Redesigning a helical minibinder against the chloroplast ATP synthase epsilon chain

The target was the chloroplastic ATP synthase epsilon chain from Mamiellales: MEVCIVKPDRIFFKEEADELLLPTNTGYIGILKDHAPLVTGLDNGVLGVRQGTTWRFLALLGGFGVIKEGRVNILCRDIQDASEINLEEAEQLAATAKESMTKSDSKKGYIENQLKFDRETARVAAAKMYKESAGGSPVFGN

The starting binder was this 93-residue design: DDDKKEEIEKLTEKIMKIFKKLRKIKDKNGKEWDELLKEELEWLKEVFETMQDVEEDDDDDDDDEELFEDVIEILKEMIEILEEELEEFEGDD

Predicted complex (target, then binder):
Amino acid sequence: MEVCIVKPDRIFFKEEADELLLPTNTGYIGILKDHAPLVTGLDNGVLGVRQGTTWRFLALLGGFGVIKEGRVNILCRDIQDASEINLEEAEQLAATAKESMTKSDSKKGYIENQLKFDRETARVAAAKMYKESAGGSPVFGN
Amino acid sequence: DDDKKEEIEKLTEKIMKIFKKLRKIKDKNGKEWDELLKEELEWLKEVFETMQDVEEDDDDDDDDEELFEDVIEILKEMIEILEEELEEFEGDD
């Protein structure tokens, strides 16, 4: 199936894949070539892409997914390959952002720190999954 | 291109109206759905502003045109699927 992932400044990914795992508001869903048409909101989390026996994990900051006729189109706020993420650094950044949220006394400061927390939390999840898989098949909880 | 920017805005507004109708019919977590819709609207506006900035740079015209075309196609497909869902619910009424 043809997969296109678009972020605000560029096309991030435009390749064929055998399977996708999407972080939806009802949980993770698996997408194969013959999946029925679907439009879904995507939560912050891990986007999984399988090409053959190899999985890639992407840290996804929310958006929309459109599945139709062997195509998957994704519009997202930001996205990063988990193989490039330093897990310990991302964990520290998430903890720092969360602490800054609870200490913020302005709406602007709270929102800015919440966005940082959401980003780093997604990066932590993706990096953990990449590290645990050792490049193999992922295990997604329902 | 102003025409592509206007098309994206029109498509985005259609999607939001359809989501609001579907939420009323499904009657599922109204507050959470309203907050999600508002958050996604703000994100779609940011995408639109980013595209304006990229278009003002003349460094990479081919990539800019493909980006607009992909976003427009995604939005049109979203509208088509959502309209079909809405028709199914209204037809049951």

The site lay mostly on the target's strands, where Val39, Phe64, Val66 and Leu75 offered a nonpolar surface bordered by Lys14, Lys68, Arg77 and a loop containing Pro8. The starting binder covered it with helices 2 and 3. All structures and binding outcomes described here came from computation, not experiment.

The first candidate, F19Y/E40D/W43M/E80R, was predicted to be severely damaging, and could not be placed reliably on the target. In the starting binder, Glu40 and Glu80 had formed salt bridges with the target's Arg77 and Lys68, and Trp43 had rested against its Cys76 and Arg77. Shortening one acid, reversing the other's charge and removing a broad ring may each have contributed.

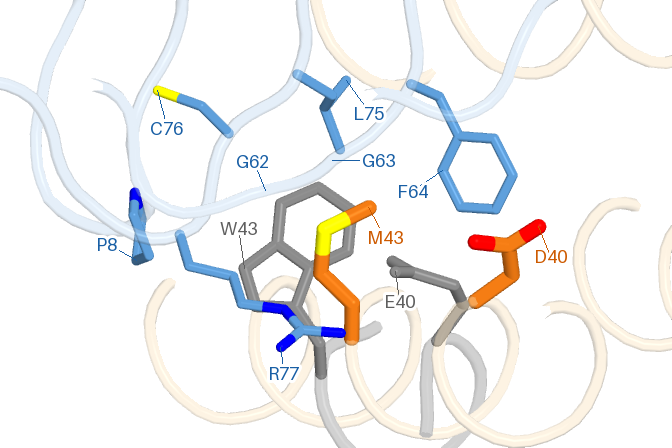
W43M and E40D overlaid on the earlier pose near target Phe64, Cys76 and Arg77, with old side chains gray, new ones orange and target residues blue. In every panel, a dashed line is a polar contact in that particular model; a bond that most other predictions lack is treated as absent in the text.

With E40K/W43R, predicted binding was reduced, and the binding mode was again uncertain. Both substitutions put positive charge on helix 2 where it had faced the target's Arg77, so repulsion was a plausible cause, alongside loss of the salt bridge and the tryptophan ring.

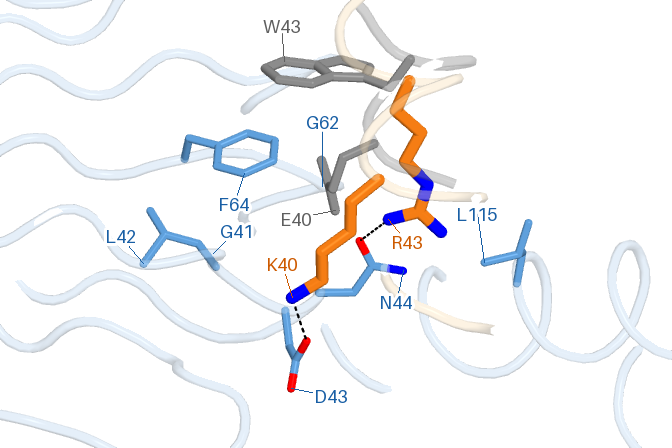
E40K and W43R with target Leu42, Asp43 and Phe64.

I74M/E77D, on helix 3, was predicted to stabilize the complex. The binder's Ile74 had reached only target Asn73 and Leu75, whereas the longer, flexible methionine also met Phe64, Val66 and Ile74. At binder position 77, a hydrogen bond to target Asn73 gave way to salt bridges with Lys68 and Arg71. Either gain could have mattered, and the pair became the current lead.

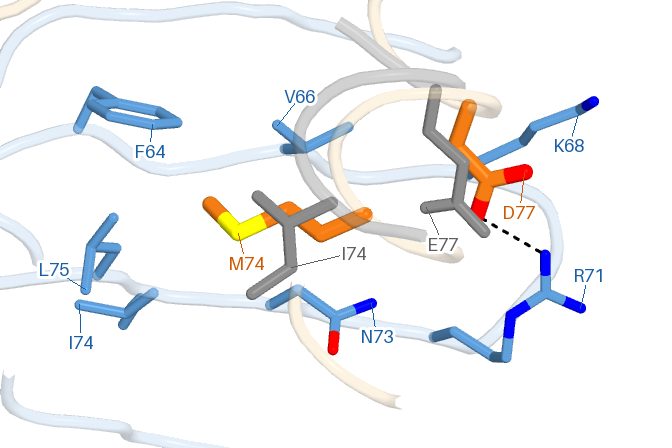
I74M and E77D with target Phe64, Val66, Lys68, Arg71 and Asn73.

E35H/D70N/L75Q/E80R was predicted to be tolerated, with no real gain, so the current lead stayed. Binder positions 35 and 75 had little contact to lose. Asn70 kept a hydrogen bond to the target's Lys14 in place of a salt bridge, and Arg80 lay against its Lys68 without charge pairing. Neither salt bridge therefore seemed essential.

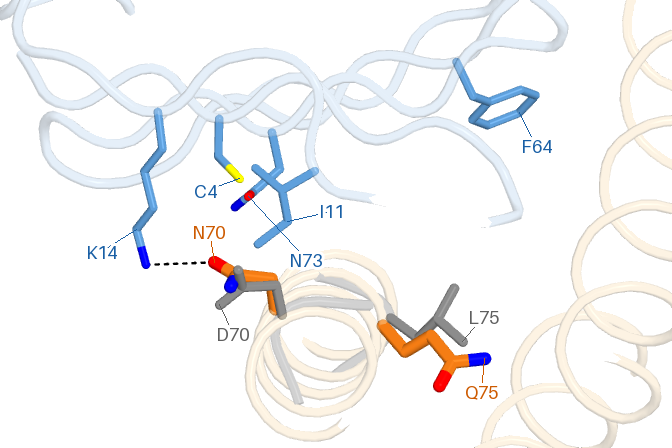
D70N and L75Q with target Cys4, Ile11, Lys14 and Phe64.

The predicted effect of E39Q/V47R/M74R/D77A was strongly negative, leaving no dependable model of the complex. Arginines replaced the binder's Val47, which had touched target Pro8, and Met74, which had lain among largely nonpolar side chains. Burying charge there would probably be costly, and Ala77 could not pair with the target's Lys68 or Arg71.

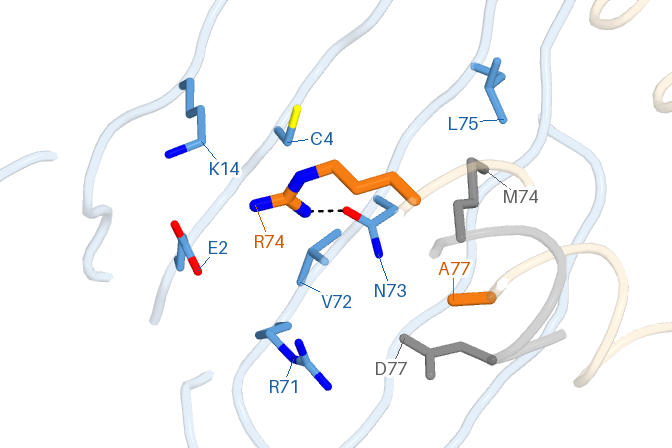
M74R and D77A with target Arg71, Asn73 and Leu75.

L44V/L82I was also predicted to be highly damaging, with no well-defined binding mode. The binder's Leu44 had contacted target Phe64, while Leu82 had only grazed Val39. Such modest contacts hardly explained so large a loss, though both replacements branch at the beta carbon and may have suited the helices less well.

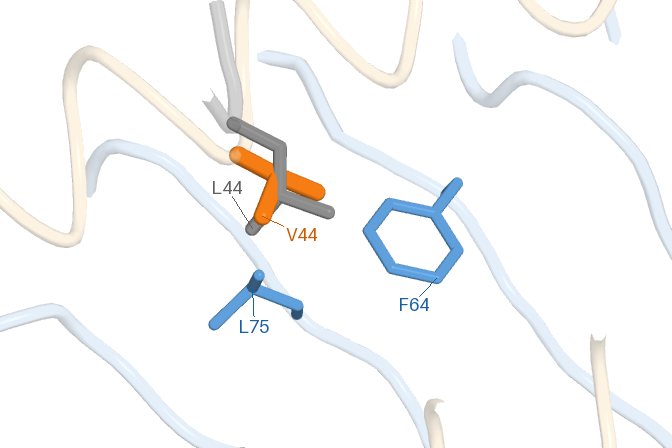
L44V with target Phe64 and Leu75.

For L37H/L67Y, predicted binding was reduced. Tyr67 retained the leucine's contacts around target Arg10 and Ile11 and added hydrogen bonds to the backbone of Lys7 and Pro8. On helix 2, however, His37 gave up the leucine's contacts with target Val39 and Gly41. That nonpolar loss may have outweighed the new bonds.

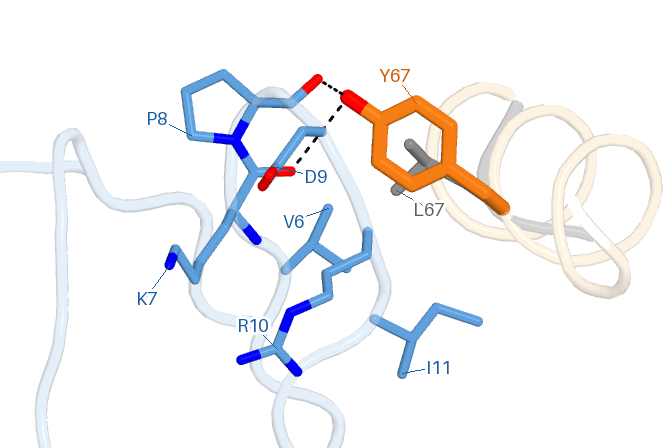
L67Y with the target segment from Val6 to Ile11.

E40Q/I81W was predicted to destabilize the complex greatly, and its position on the target was unresolved. Glutamine removed the charge that had paired binder residue 40 with target Arg77. Tryptophan may also have been too large for the spot beside target Pro37 and Val39 that Ile81 had occupied.

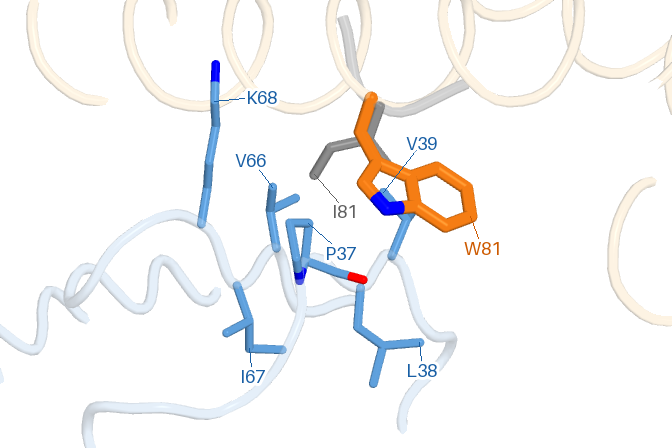
I81W overlaid on the earlier pose near target Pro37, Val39 and Lys68.

M16Q/D70Y was predicted to be advantageous and became the current lead. On helix 1, Met16 had made no lasting contact, but Gln16 hydrogen-bonded to the backbone of target Leu42 and lay against Gly62 and Gly63, where the absence of side chains leaves backbone accessible. Tyr70 spread across target Cys4, Ile11 and Lys14, hydrogen-bonding to the lysine. The binder also shifted: its Lys5 and Ile8 reached target Pro8, while Leu36 on helix 2 lost contacts. The gain may have owed as much to this recruitment of helix 1 as to either side chain.

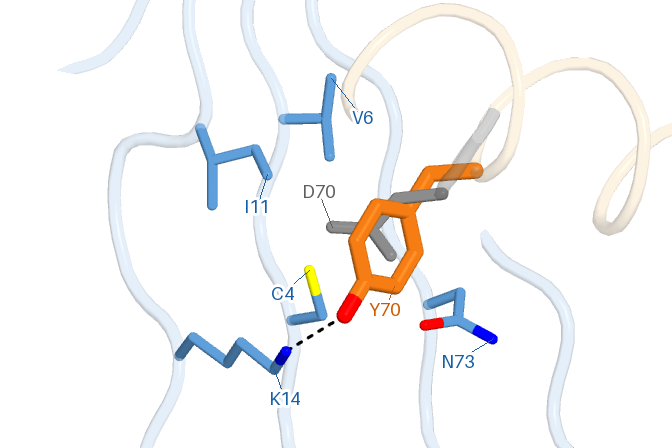
D70Y with target Cys4, Ile11 and Lys14.

K20R/M78A had a negative predicted effect. Binder residue 20 only brushed the target as either lysine or arginine. Met78 had spanned target Val39 and Phe64, whereas alanine reached only Val39, so lost nonpolar bulk on helix 3 was the likelier explanation.

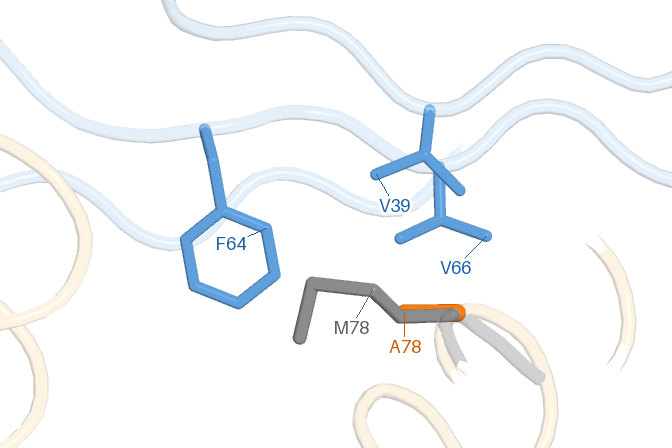
M78A with target Val39, Phe64 and Val66.

Predicted binding was reduced by Q16Y/I81V as well. Tyr16 hydrogen-bonded to target Asp43 but abandoned the glutamine's backbone bond and its fit against the two glycines. Val81 kept the isoleucine's neighbors and added target Leu38 and Lys68, although the binder's Asp77 lost its salt bridge to that lysine. The two lost polar interactions may have counted for more than the added contacts.

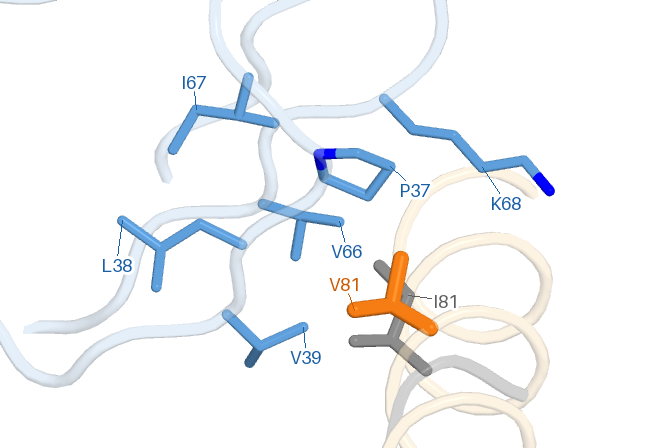
I81V with target Pro37, Leu38, Val39 and Lys68.

F19Y/K20Y/E66D/M74F was predicted to be very damaging. The binder's Phe19 had been lying on target Val39, Thr40 and Gly41, and tyrosine lost those contacts. Asp66, shorter than glutamate, no longer reached target Ile11 or Lys14, and Tyr20 found no partner. Phe74 kept most of the methionine's contacts, but helix 1 lost others at target Pro8 and Leu75, suggesting a disturbance across the interface.

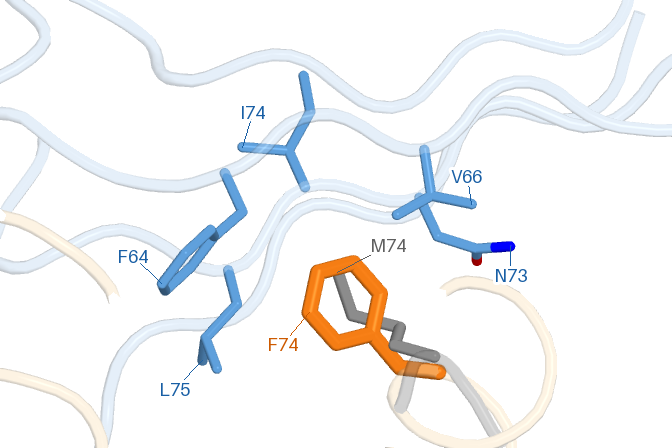
M74F with target Phe64, Val66, Asn73 and Leu75.

With K5Q/T12I/I15V/Y70A, predicted binding was improved, and this candidate became the current lead. Ile12 extended the threonine's contacts with target Leu75 and Cys76 to Arg77, plausibly a better match for that patch of nonpolar atoms. Gln5 stayed against target Pro8 and Asp9, and Val15 against Phe64. Ala70 gave up nearly all of the tyrosine's interactions, so the ring was evidently dispensable in this combination.

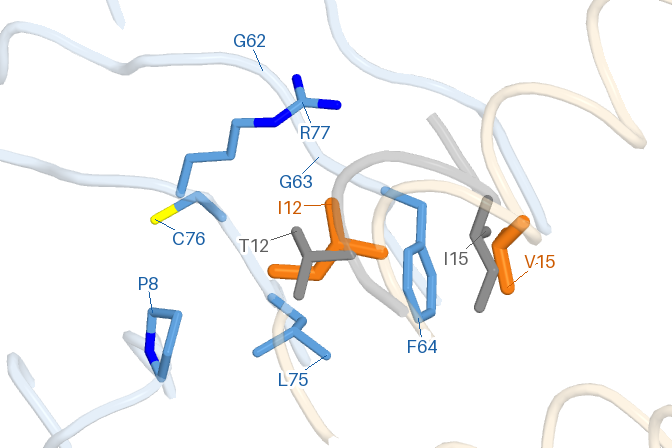
T12I and I15V with target Phe64, Leu75, Cys76 and Arg77.

L11Y/I12W/V15E/Q16W was predicted to destabilize the complex sharply. Tyr11 settled against target Leu75 and Trp12 widened its footprint, but Trp16 lost the glutamine's hydrogen bonds to target Arg77 and the backbone of Leu42 and Gly63. Glu15 placed a charge against target Phe64. Three large rings and an acid were probably more than this face of helix 1 could accommodate.

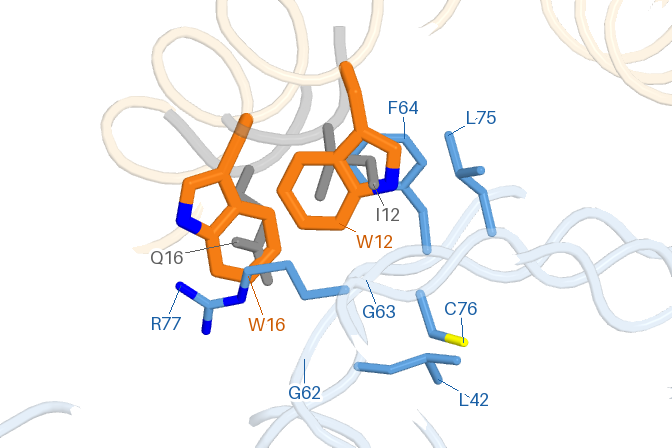
I12W and Q16W with target Leu42, Gly63, Phe64 and Arg77.

For I12S/E66D/V71A/I81M, the predicted effect was heavily negative, and no trustworthy arrangement emerged. Serine removed the nonpolar bulk that binder Ile12 had set against target Leu75, and aspartate shortened the acid that had reached Lys14. Val71 had only skimmed the target, while Ile81 had met its Pro37, Val39 and Lys68. The individual costs could not be separated.

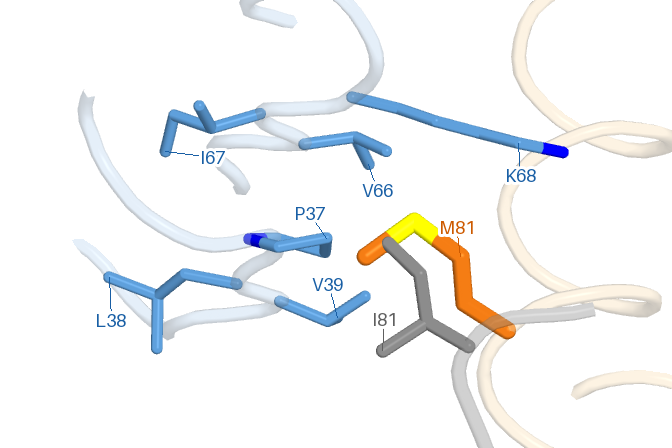
I81M with target Pro37, Val39 and Lys68.

E7A/F19I/K20R/L67T was predicted to be advantageous and became the current lead. The binder's Phe19 had by then touched only target Val39, and isoleucine covered Val39, Thr40 and Gly41, perhaps fitting that strand more closely. Thr67 kept target Arg10 but released Asp9, Ala7 stayed clear of the target, and Arg20 just brushed its Asn25. Elsewhere, binder Arg23 and Val71 gained contacts with target Thr26 and Leu75, while Glu66 lost its salt bridge and Met78 its contact with Phe64. No single substitution could be credited.

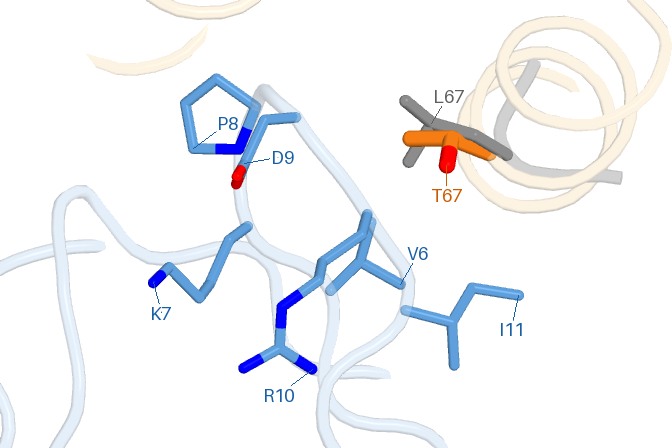
L67T with target Pro8, Asp9 and Arg10.

That candidate was the best overall, with a confidently modelled interface and predicted binding far better than at the start. It carried K5Q/E7A/T12I/I15V/M16Q/F19I/K20R/L67T/D70A/I74M/E77D and engaged the target through helices 1 and 3.

Its sequence was: DDDKQEAIEKLIEKVQKIIRKLRKIKDKNGKEWDELLKEELEWLKEVFETMQDVEEDDDDDDDDEETFEAVIEMLKDMIEILEEELEEFEGDD

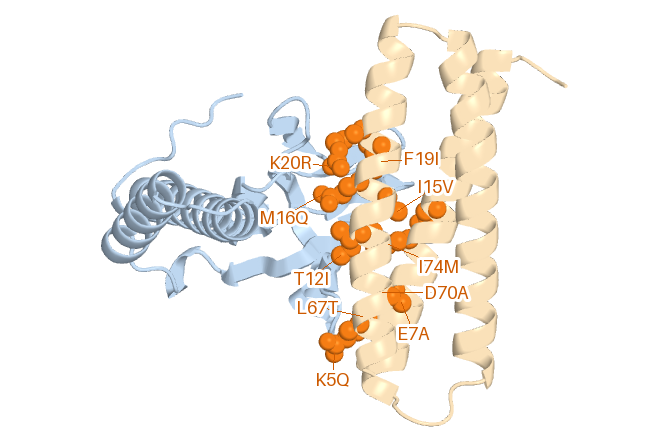
The final complex, with the target pale blue, the binder pale orange and side chains differing from the start shown as orange spheres.

For this target, the predictions favored medium-sized nonpolar side chains across the strands. On helix 1 these were Ile8 and Ile12 at target Leu75, Val15 at Phe64 and Ile19 along Val39 to Gly41. On helix 3 they were Met74 over target Phe64 and Leu75, with Met78 and Ile81 at Val39. Polar groups were favored at the margins, notably Gln16 bonding to the target's backbone and Arg77, and Asp77 near its Lys68 and Arg71. Binder position 70 accepted varied side chains, and the salt bridges from positions 66 and 80 appeared optional.

The predictions argued against large aromatic replacements at binder positions 12, 16, 74 and 81, charge at 15 or 74, and cutting 12 or 78 down to small side chains. Because every candidate combined substitutions, these preferences remained inferences, but together they pointed to a close nonpolar fit with well-placed polar partners around it.